Biochemist: The site on the ribonuclease VapC mixes hydrophobic helical side chains with charged ones. How does a binder cover the greasy parts without stranding charges away from water?

The target is: MFLIDTNVFSELAKPEPNHGVVRWLADHENGIFISSITIAEIQSGIARLVPSRRRETLQSFLNTLRENYSGSIIPFAESDAIAWGFLDAQLHQKGRKIPARDSLLAATALARNLAIVTRNEKDFAPTEVKIVNPWKAPDR

The starting 68-residue minibinder is: MPDLTPEERAAFEKVEDRLRRDGVDLSKIDPERRARARRKVLAMFRAGEVDDDTFFQVYFIQLMRRPQ

The predicted pose of the binder on its target:
């Protein structure tokens, strides 16, 4: 089961999304989960845009995403917060630092035994989370 | 069922051709789920809620299997 990082959905919102990303999502449609933190990041990115037709259509994209995945959006619950505390201490002991938003996503994935789907493998490498990069998925 | 304009028909053909080029096998998608996705994106397009730039993205999301 998979927890989808923001950059996957940002790719999907592009005029010509990477075809490996599109194919990967289609091939794994039954196991996709989305963190509420990811929803927040996407909403923030849209809200920062200048009022425009593009902003309106991206909002429609996010609303469709939320509706379609309403049963698979994971809140950041207390158990995820506890997992984050352990992860943060482990990273501190290793002298490693990752972006705060990525650490929240990694904690959720670790607490719930999910693999993170992301382009940005380096940000998650110091964690022990399983990573899938659909930009590097082999052609079949 | 749908009375598509030529432009609307072309938009669906273009998007489904793109999906096939991406390696998405449309014949493996539940026909009712595909029909529902087509109706939903068409209604949104006619209402001005999506445009040519977001038609693919919204249609693709609607094609994805909904969790129960």
């Amino acid at each position: 089961m998979f927890l989808i990082d923001t950059n996957v959905f940002s790719e999907l919102a592009k005029p010509e999304p990477n075809h490996g990303v599109v194919r990967w999502l289609a091939d794994h449609e039954n196991g996709i989960f989305i963190s509420s933190i990811t929803i927040a990041e996407i909403q923030s990115g849209i809200a920062r845009l200048v009022p425009s037709r593009r902003r309106e259509t991206l909002q429609s994209f996010l609303n469709t995403l939320r509706e379609n995945y309403s049963g698979s959006i994971i809140p950041f619950a207390e158990s995820d917060a506890i997992a984050w505390g352990f992860l943060d201490a482990q990273l501190h002991q290793k002298g490693r630092k990752i972006p705060a938003r990525d650490s929240l996503l990694a904690a959720t994935a670790l607490a719930r035994n999910l693999a993170i789907v992301t382009r940005n493998e380096k940000d998650f490498a110091p964690t022990e989370v399983k990573i899938v990069n659909p930009w590097k998925a082999p052609d079949r | 069922m749908p009375d598509l304009t030529p432009e609307e028909r072309a938009a669906f053909e273009k998007v489904e051709d793109r999906l096939r080029r991406d390696g998405v096998d449309l014949s493996k998608i539940d026909p009712e789920r595909r029909a529902r996705a087509r109706r939903k994106v068409l209604a949104m397009f006619r209402a001005g809620e999506v445009d040519d730039d977001t038609f693919f993205q919204v249609y693709f999301i609607q094609l994805m299997r909904r969790p129960q």

Structural biologist: Initially, binder helix 3 lays F56, F60 and I61 across target L12, V22, L25 and L65, with salt bridges to either side. Every structure and outcome here is computed, not measured. Residues are the binder's unless we assign them to the target.

Biochemist: By your best estimate, does F56N with V58A strengthen, weaken or preserve binding?

Structural biologist: Weakens it greatly, by this estimate. In helix 3, F56 covers target P17 and V22, while V58 grazes target F61 and T64. The variant has no reliable placement, probably because it sheds hydrophobic surface. The start remains our working design.

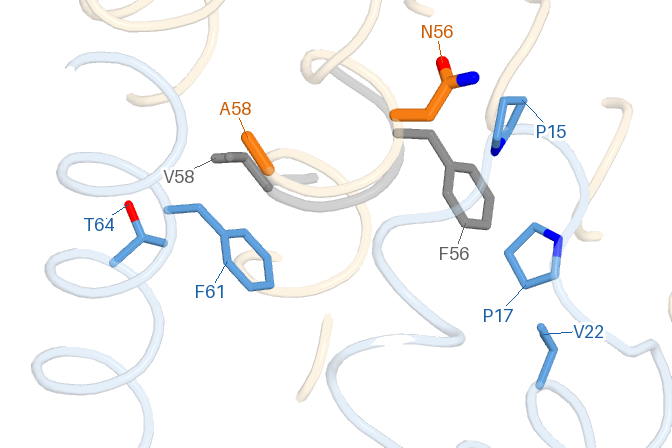
F56N and V58A near target P17, V22, F61 and T64, with old side chains gray, new ones orange and target residues blue. Throughout, dashed lines are the polar contacts of just the one model drawn; only those that persist from model to model count as bonds in the text.

Biochemist: For D22A with K40R, what is the direction of any change?

Structural biologist: Upward: predicted binding improves, and both are kept. Position 22 in helix 1 still meets target H19 and V22, and position 40 in helix 2 still brushes target E67. Removing a carboxylate beside valine may help, though contacts also shift elsewhere, including a new salt bridge from R21 to target E16.

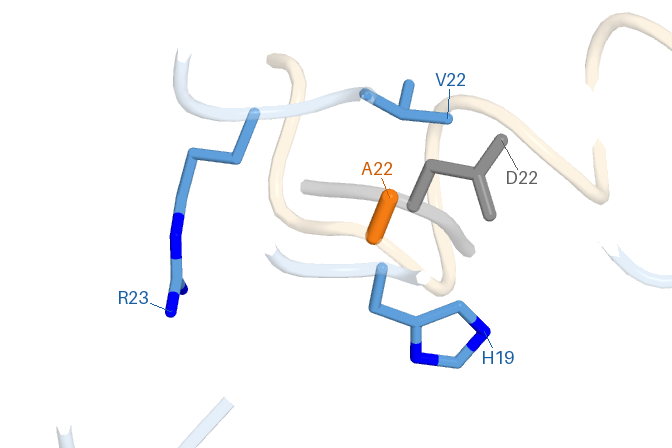
D22A beside target H19, V22 and R23.

Biochemist: Which way does binding move with R18F and F45Y?

Structural biologist: Upward in the model, so both join the working design. In helix 1, R18 hydrogen-bonds to the target P15 backbone and touches P17; F18 instead spreads over target E16, P17, H19 and V22. That broader cover is the likelier cause, since position 45 makes no lasting contact.

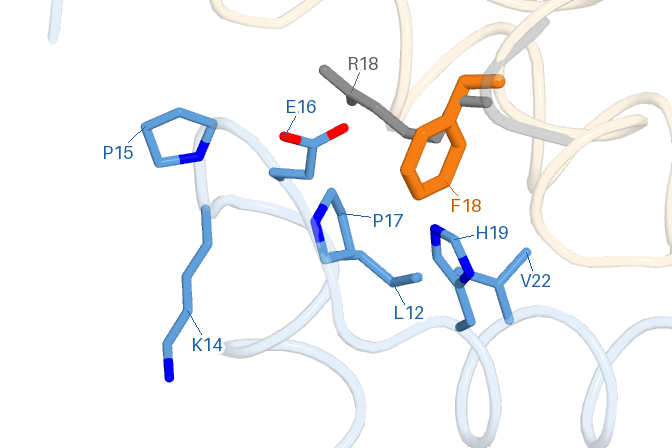
R18F among target P15, E16, P17, H19 and V22.

Biochemist: Does E49L leave binding intact?

Structural biologist: Yes, predicted binding is essentially untouched. This loop residue hydrogen-bonds to target S60 through its backbone, which leucine also supplies. The mutation is not kept.

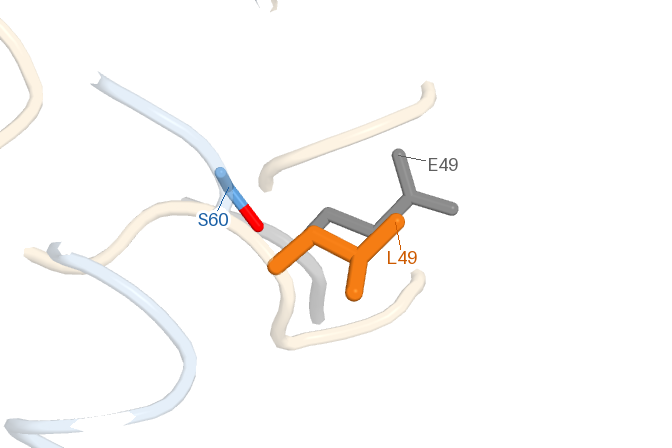
E49L beside target S60.

Biochemist: Is binding lower or higher after F18R and R40K?

Structural biologist: Much lower, as modelled, so neither stays. Either residue at 40 forms a salt bridge with target E67, but R18 gives up target H19 and V22. Its restored hydrogen bond to target P15 appears a poor substitute for the ring.

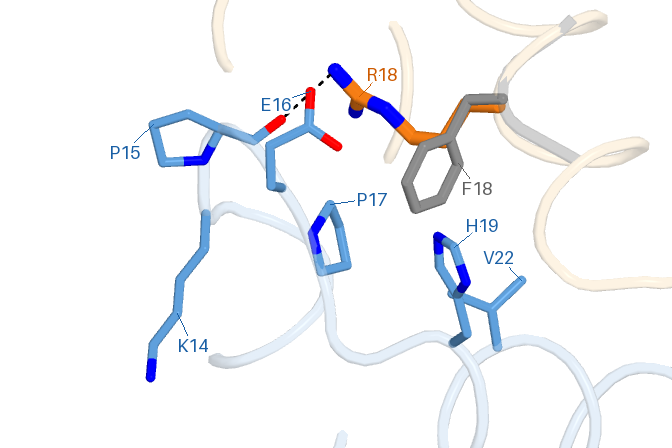
F18R among target P15, P17, H19 and V22.

Biochemist: Could A22I with R33G boost affinity?

Structural biologist: No, predicted binding drops sharply, with no dependable pose, and both are discarded. Isoleucine may crowd target H19 and V22 where alanine fits. Glycine removes the salt bridge to target E29 and may loosen helix 2. Either could be responsible.

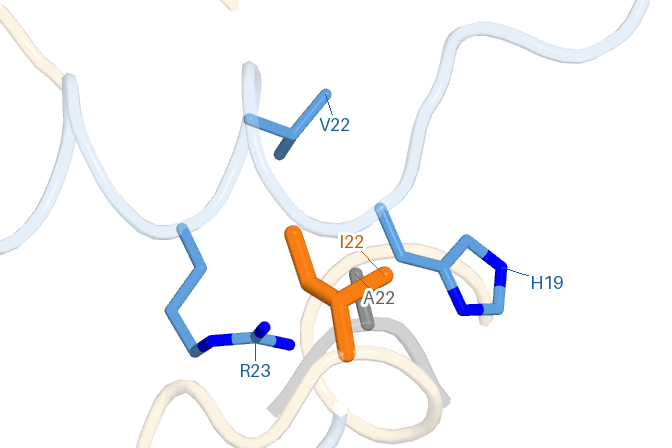
A22I laid onto the earlier design's pose, near target H19, V22 and R23.

Biochemist: What is your estimate for F18Y with V50A?

Structural biologist: Weaker predicted binding, so neither stays. Tyrosine hydrogen-bonds to the target P17 backbone but loses target V22, perhaps because its hydroxyl repositions the ring. The shortened loop residue 50 also loses a faint contact with target R53.

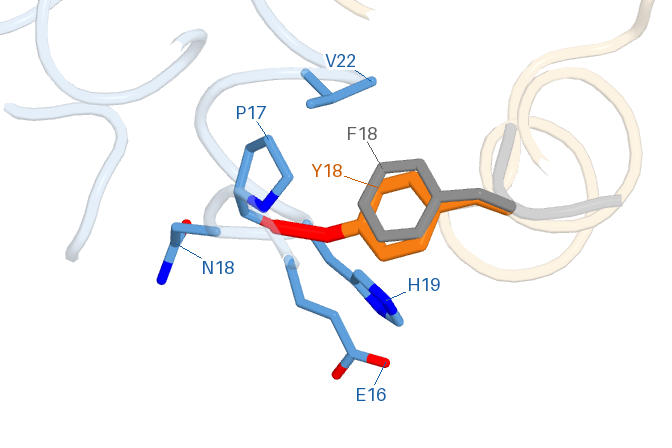
F18Y among target E16, P17, H19 and V22.

Biochemist: For Q57P, which direction is any change?

Structural biologist: Upward: modelled binding improves, and P57 enters the working design. It keeps target L12 and F61 while releasing A13, and I61 gains target N68. Proline may suit this hydrophobic patch better than an amide, and may stiffen the early part of helix 3.

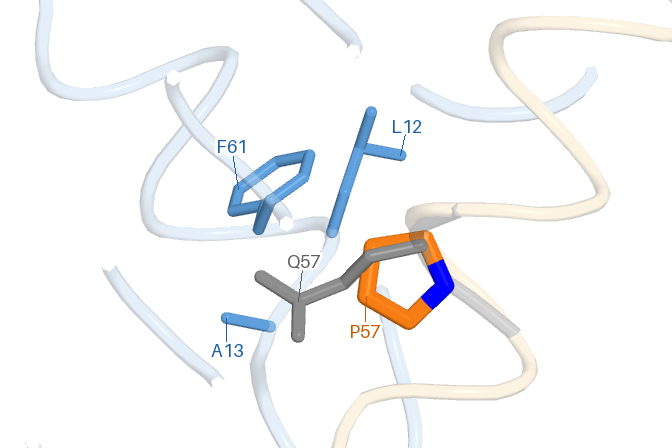
Q57P beside target L12, A13 and F61.

Biochemist: Where does binding move with R36A and E49R?

Structural biologist: Nowhere; the prediction stays flat, and neither is kept. Position 36 in helix 2 has no stable target contact, and R49 retains the backbone bond to target S60. The bridge from R40 to target E67 disappears without evident cost.

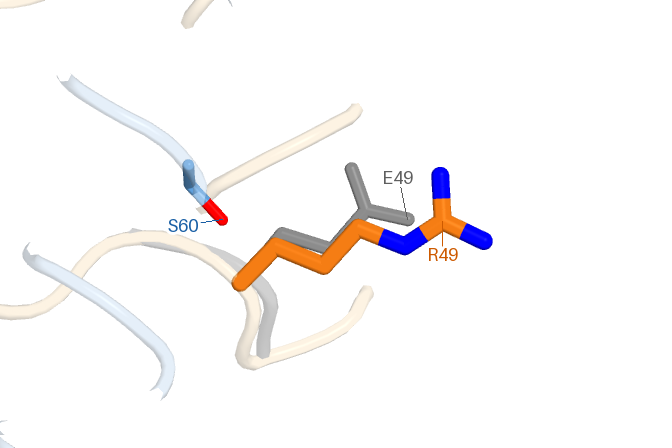
E49R beside target S60.

Biochemist: Does binding survive I61T?

Structural biologist: Yes, about unchanged in the model. I61 rests against target L65, N68 and Y69. Threonine trades target Y69 for T64 and adds a backbone hydrogen bond to target N68, its methyl group plausibly preserving some packing. The working design keeps isoleucine.

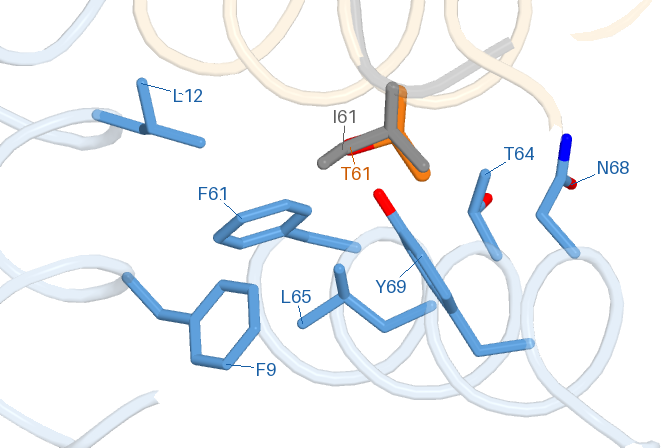
I61T among target T64, L65, N68 and Y69.

Biochemist: Lower or higher after F18W and V50R?

Structural biologist: Far lower, by prediction, with no trustworthy placement, so both are dropped. Tryptophan may be too large for phenylalanine's seat on target P17, H19 and V22, while R50 could bring positive charge near target R53.

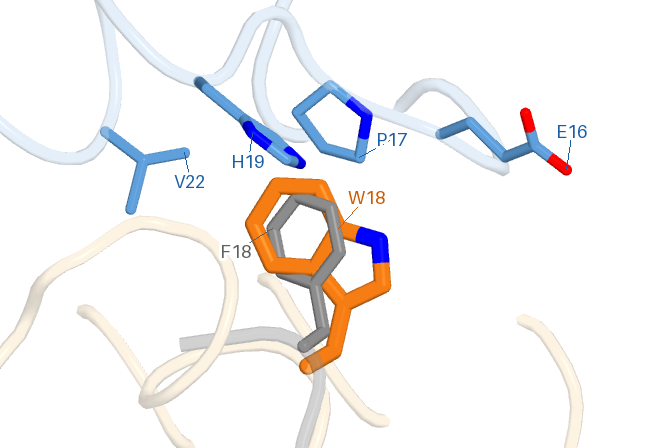
F18W near target P17, H19 and V22.

Biochemist: Could E49R alone boost binding?

Structural biologist: No, binding is expected to stay level, and E49 remains. The backbone bond to target S60 persists with glutamate, leucine or arginine, suggesting that the side chain matters little.

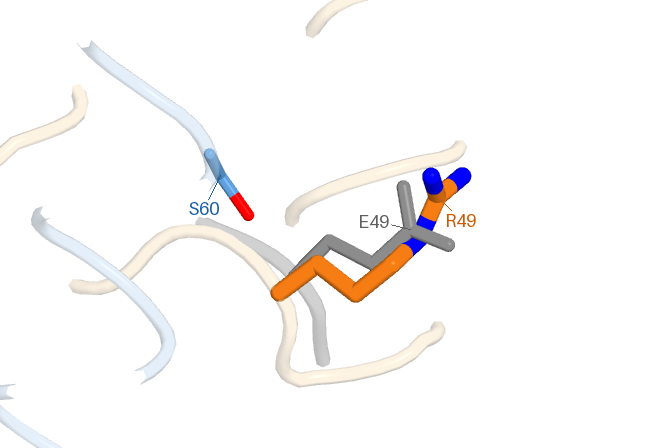
E49R next to target S60.

Biochemist: Would R21L with M64T strengthen, weaken or preserve binding?

Structural biologist: Preserve it, by this estimate; neither is adopted. Position 21 in helix 1 only skims the target, losing E16 but keeping H19. In helix 3, threonine reaches target A26 as methionine does, so the longer chain seems dispensable.

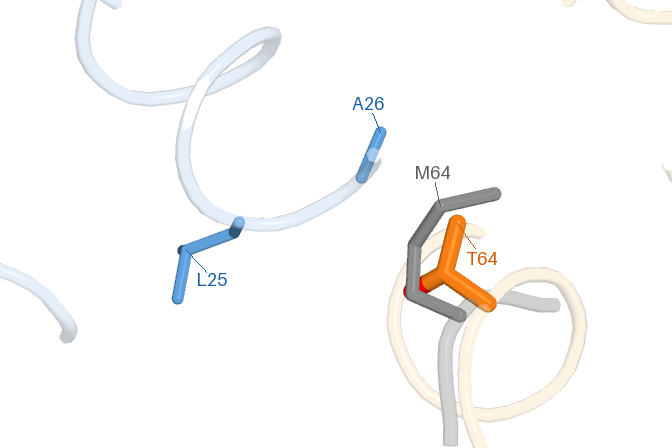
M64T beside target L25 and A26.

Biochemist: And the direction for R40Y with M44F?

Structural biologist: Downward: predicted binding deteriorates, and both helix 2 mutations are dropped. Y40 exchanges the salt bridge to target E67 for packing and a hydrogen bond with target T64, while F44 loses a glancing contact with target S60. That bridge seemed expendable earlier, so aromatic bulk may be the trouble.

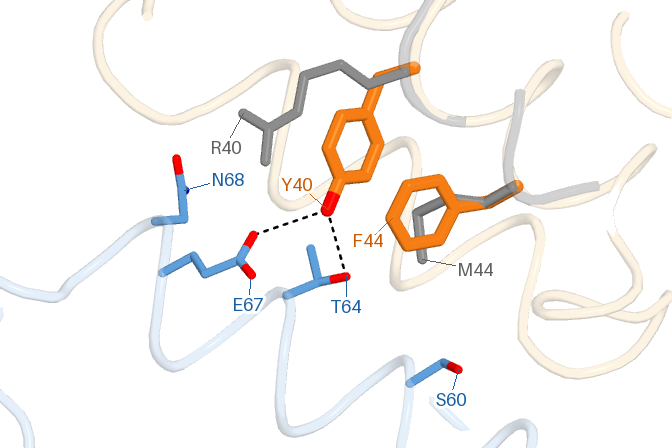
R40Y and M44F near target S60, T64 and E67.

Biochemist: Which way with R33L and G48E?

Structural biologist: Predicted binding stays flat, and the working design stands. L33 loses the salt bridge to target E29, while loop residue E48 gains one with target R53. They may cancel, or both may matter little.

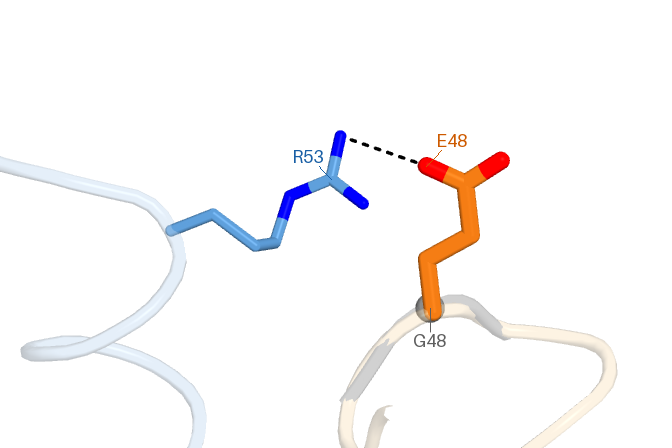
G48E beside target R53.

Biochemist: Does F18Y with A22D leave binding intact?

Structural biologist: No, it badly impairs modelled binding, and neither stays. Y18 hydrogen-bonds to the target P17 backbone and D22 to target H19, but both lose target V22. Polar bonds apparently cannot repay uncovering that valine.

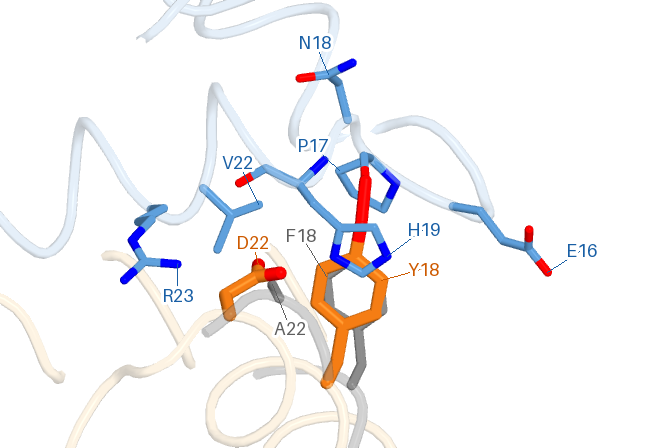
F18Y and A22D among target P17, H19, V22 and R23.

Biochemist: Is binding lower or higher after V24I?

Structural biologist: Neither; the prediction is essentially the same, so V24 stays. The larger loop residue reaches target V22 and R23 as well as A26, but binder A22 loses target V22, so contact may simply be redistributed.

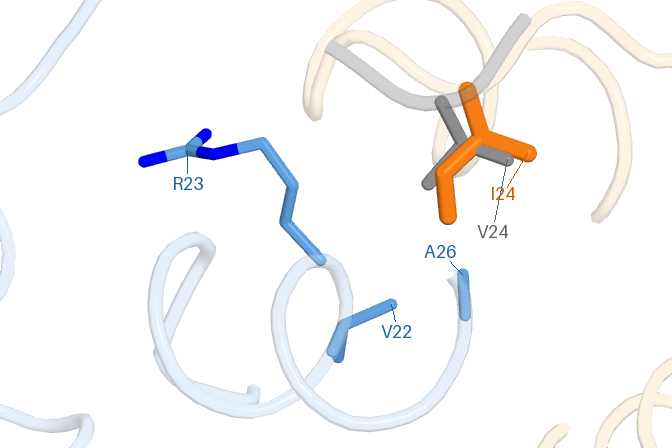
V24I beside target V22, R23 and A26.

Biochemist: Could E49Q with F56D raise affinity?

Structural biologist: No, predicted binding falls steeply, no convincing pose emerges, and both are rejected. Given the tolerance of position 49, suspicion falls on D56, which replaces the ring against target L12, P17 and V22 with a charge that is costly to bury.

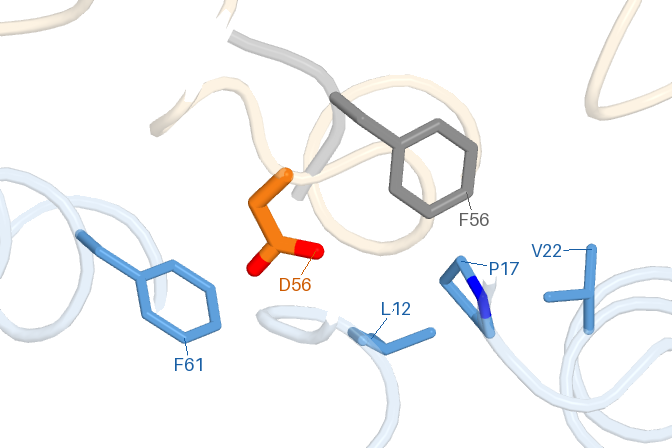
F56D laid onto the earlier design's pose, near target L12, P17 and V22.

Biochemist: What do you estimate for D51W with I61S?

Structural biologist: Much weaker predicted binding, so neither is kept. Loop residue W51 retains target T57 and adds target R53. S61 hydrogen-bonds to target N68 but abandons target L65 and Y69. The tolerated threonine keeps target L65, so that loss may matter, although tryptophan could contribute.

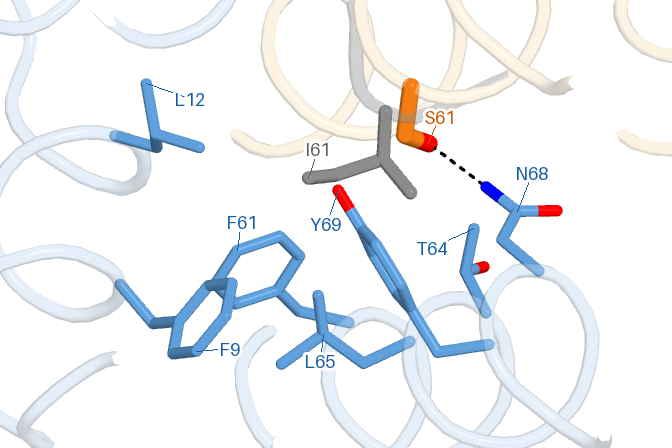
I61S among target L65, N68 and Y69.

Biochemist: Which design comes out best overall?

Structural biologist: The one carrying R18F, D22A, K40R, F45Y and Q57P. It is predicted to bind far better than the start, with a confidently modelled interface.

Its sequence is: MPDLTPEERAAFEKVEDFLRRAGVDLSKIDPERRARARRRVLAMYRAGEVDDDTFFPVYFIQLMRRPQ

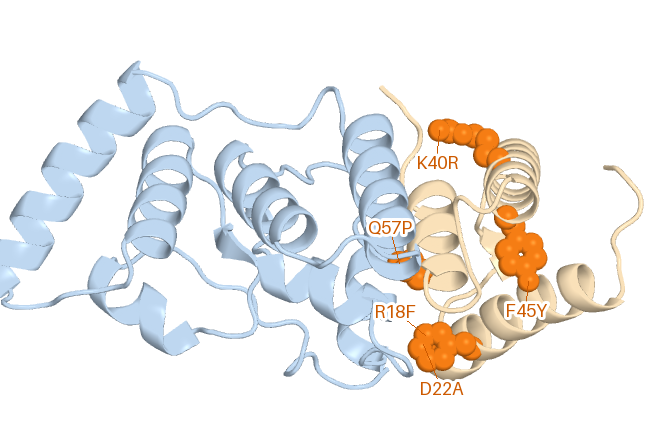
The final complex, with the target pale blue, the binder pale orange and side chains that differ from the start as orange spheres.

Biochemist: So what does this target want from a binder?

Structural biologist: The predictions favor closely fitted hydrophobic cover. On helix 1, that means phenylalanine at 18 and a small alanine at 22, together covering target P17, H19 and V22. On helix 3, it means aromatic F56 and F60 over target L12 and V22, proline at 57 against target L12 and F61, and isoleucine or threonine at 61 against target L65. Only the proline's benefit is isolated; the other gains come from paired mutations.

At the rim, position 49 accepts varied side chains, and the salt bridges from R33 and R40 look negotiable. The predictions disfavor designs with polar residues at 56, serine at 61, aspartate or isoleucine at 22, paired aromatics at 40 and 44, or arginine, tyrosine or tryptophan at 18. Above all, they argue against buying a hydrogen bond at the price of hydrophobic contact.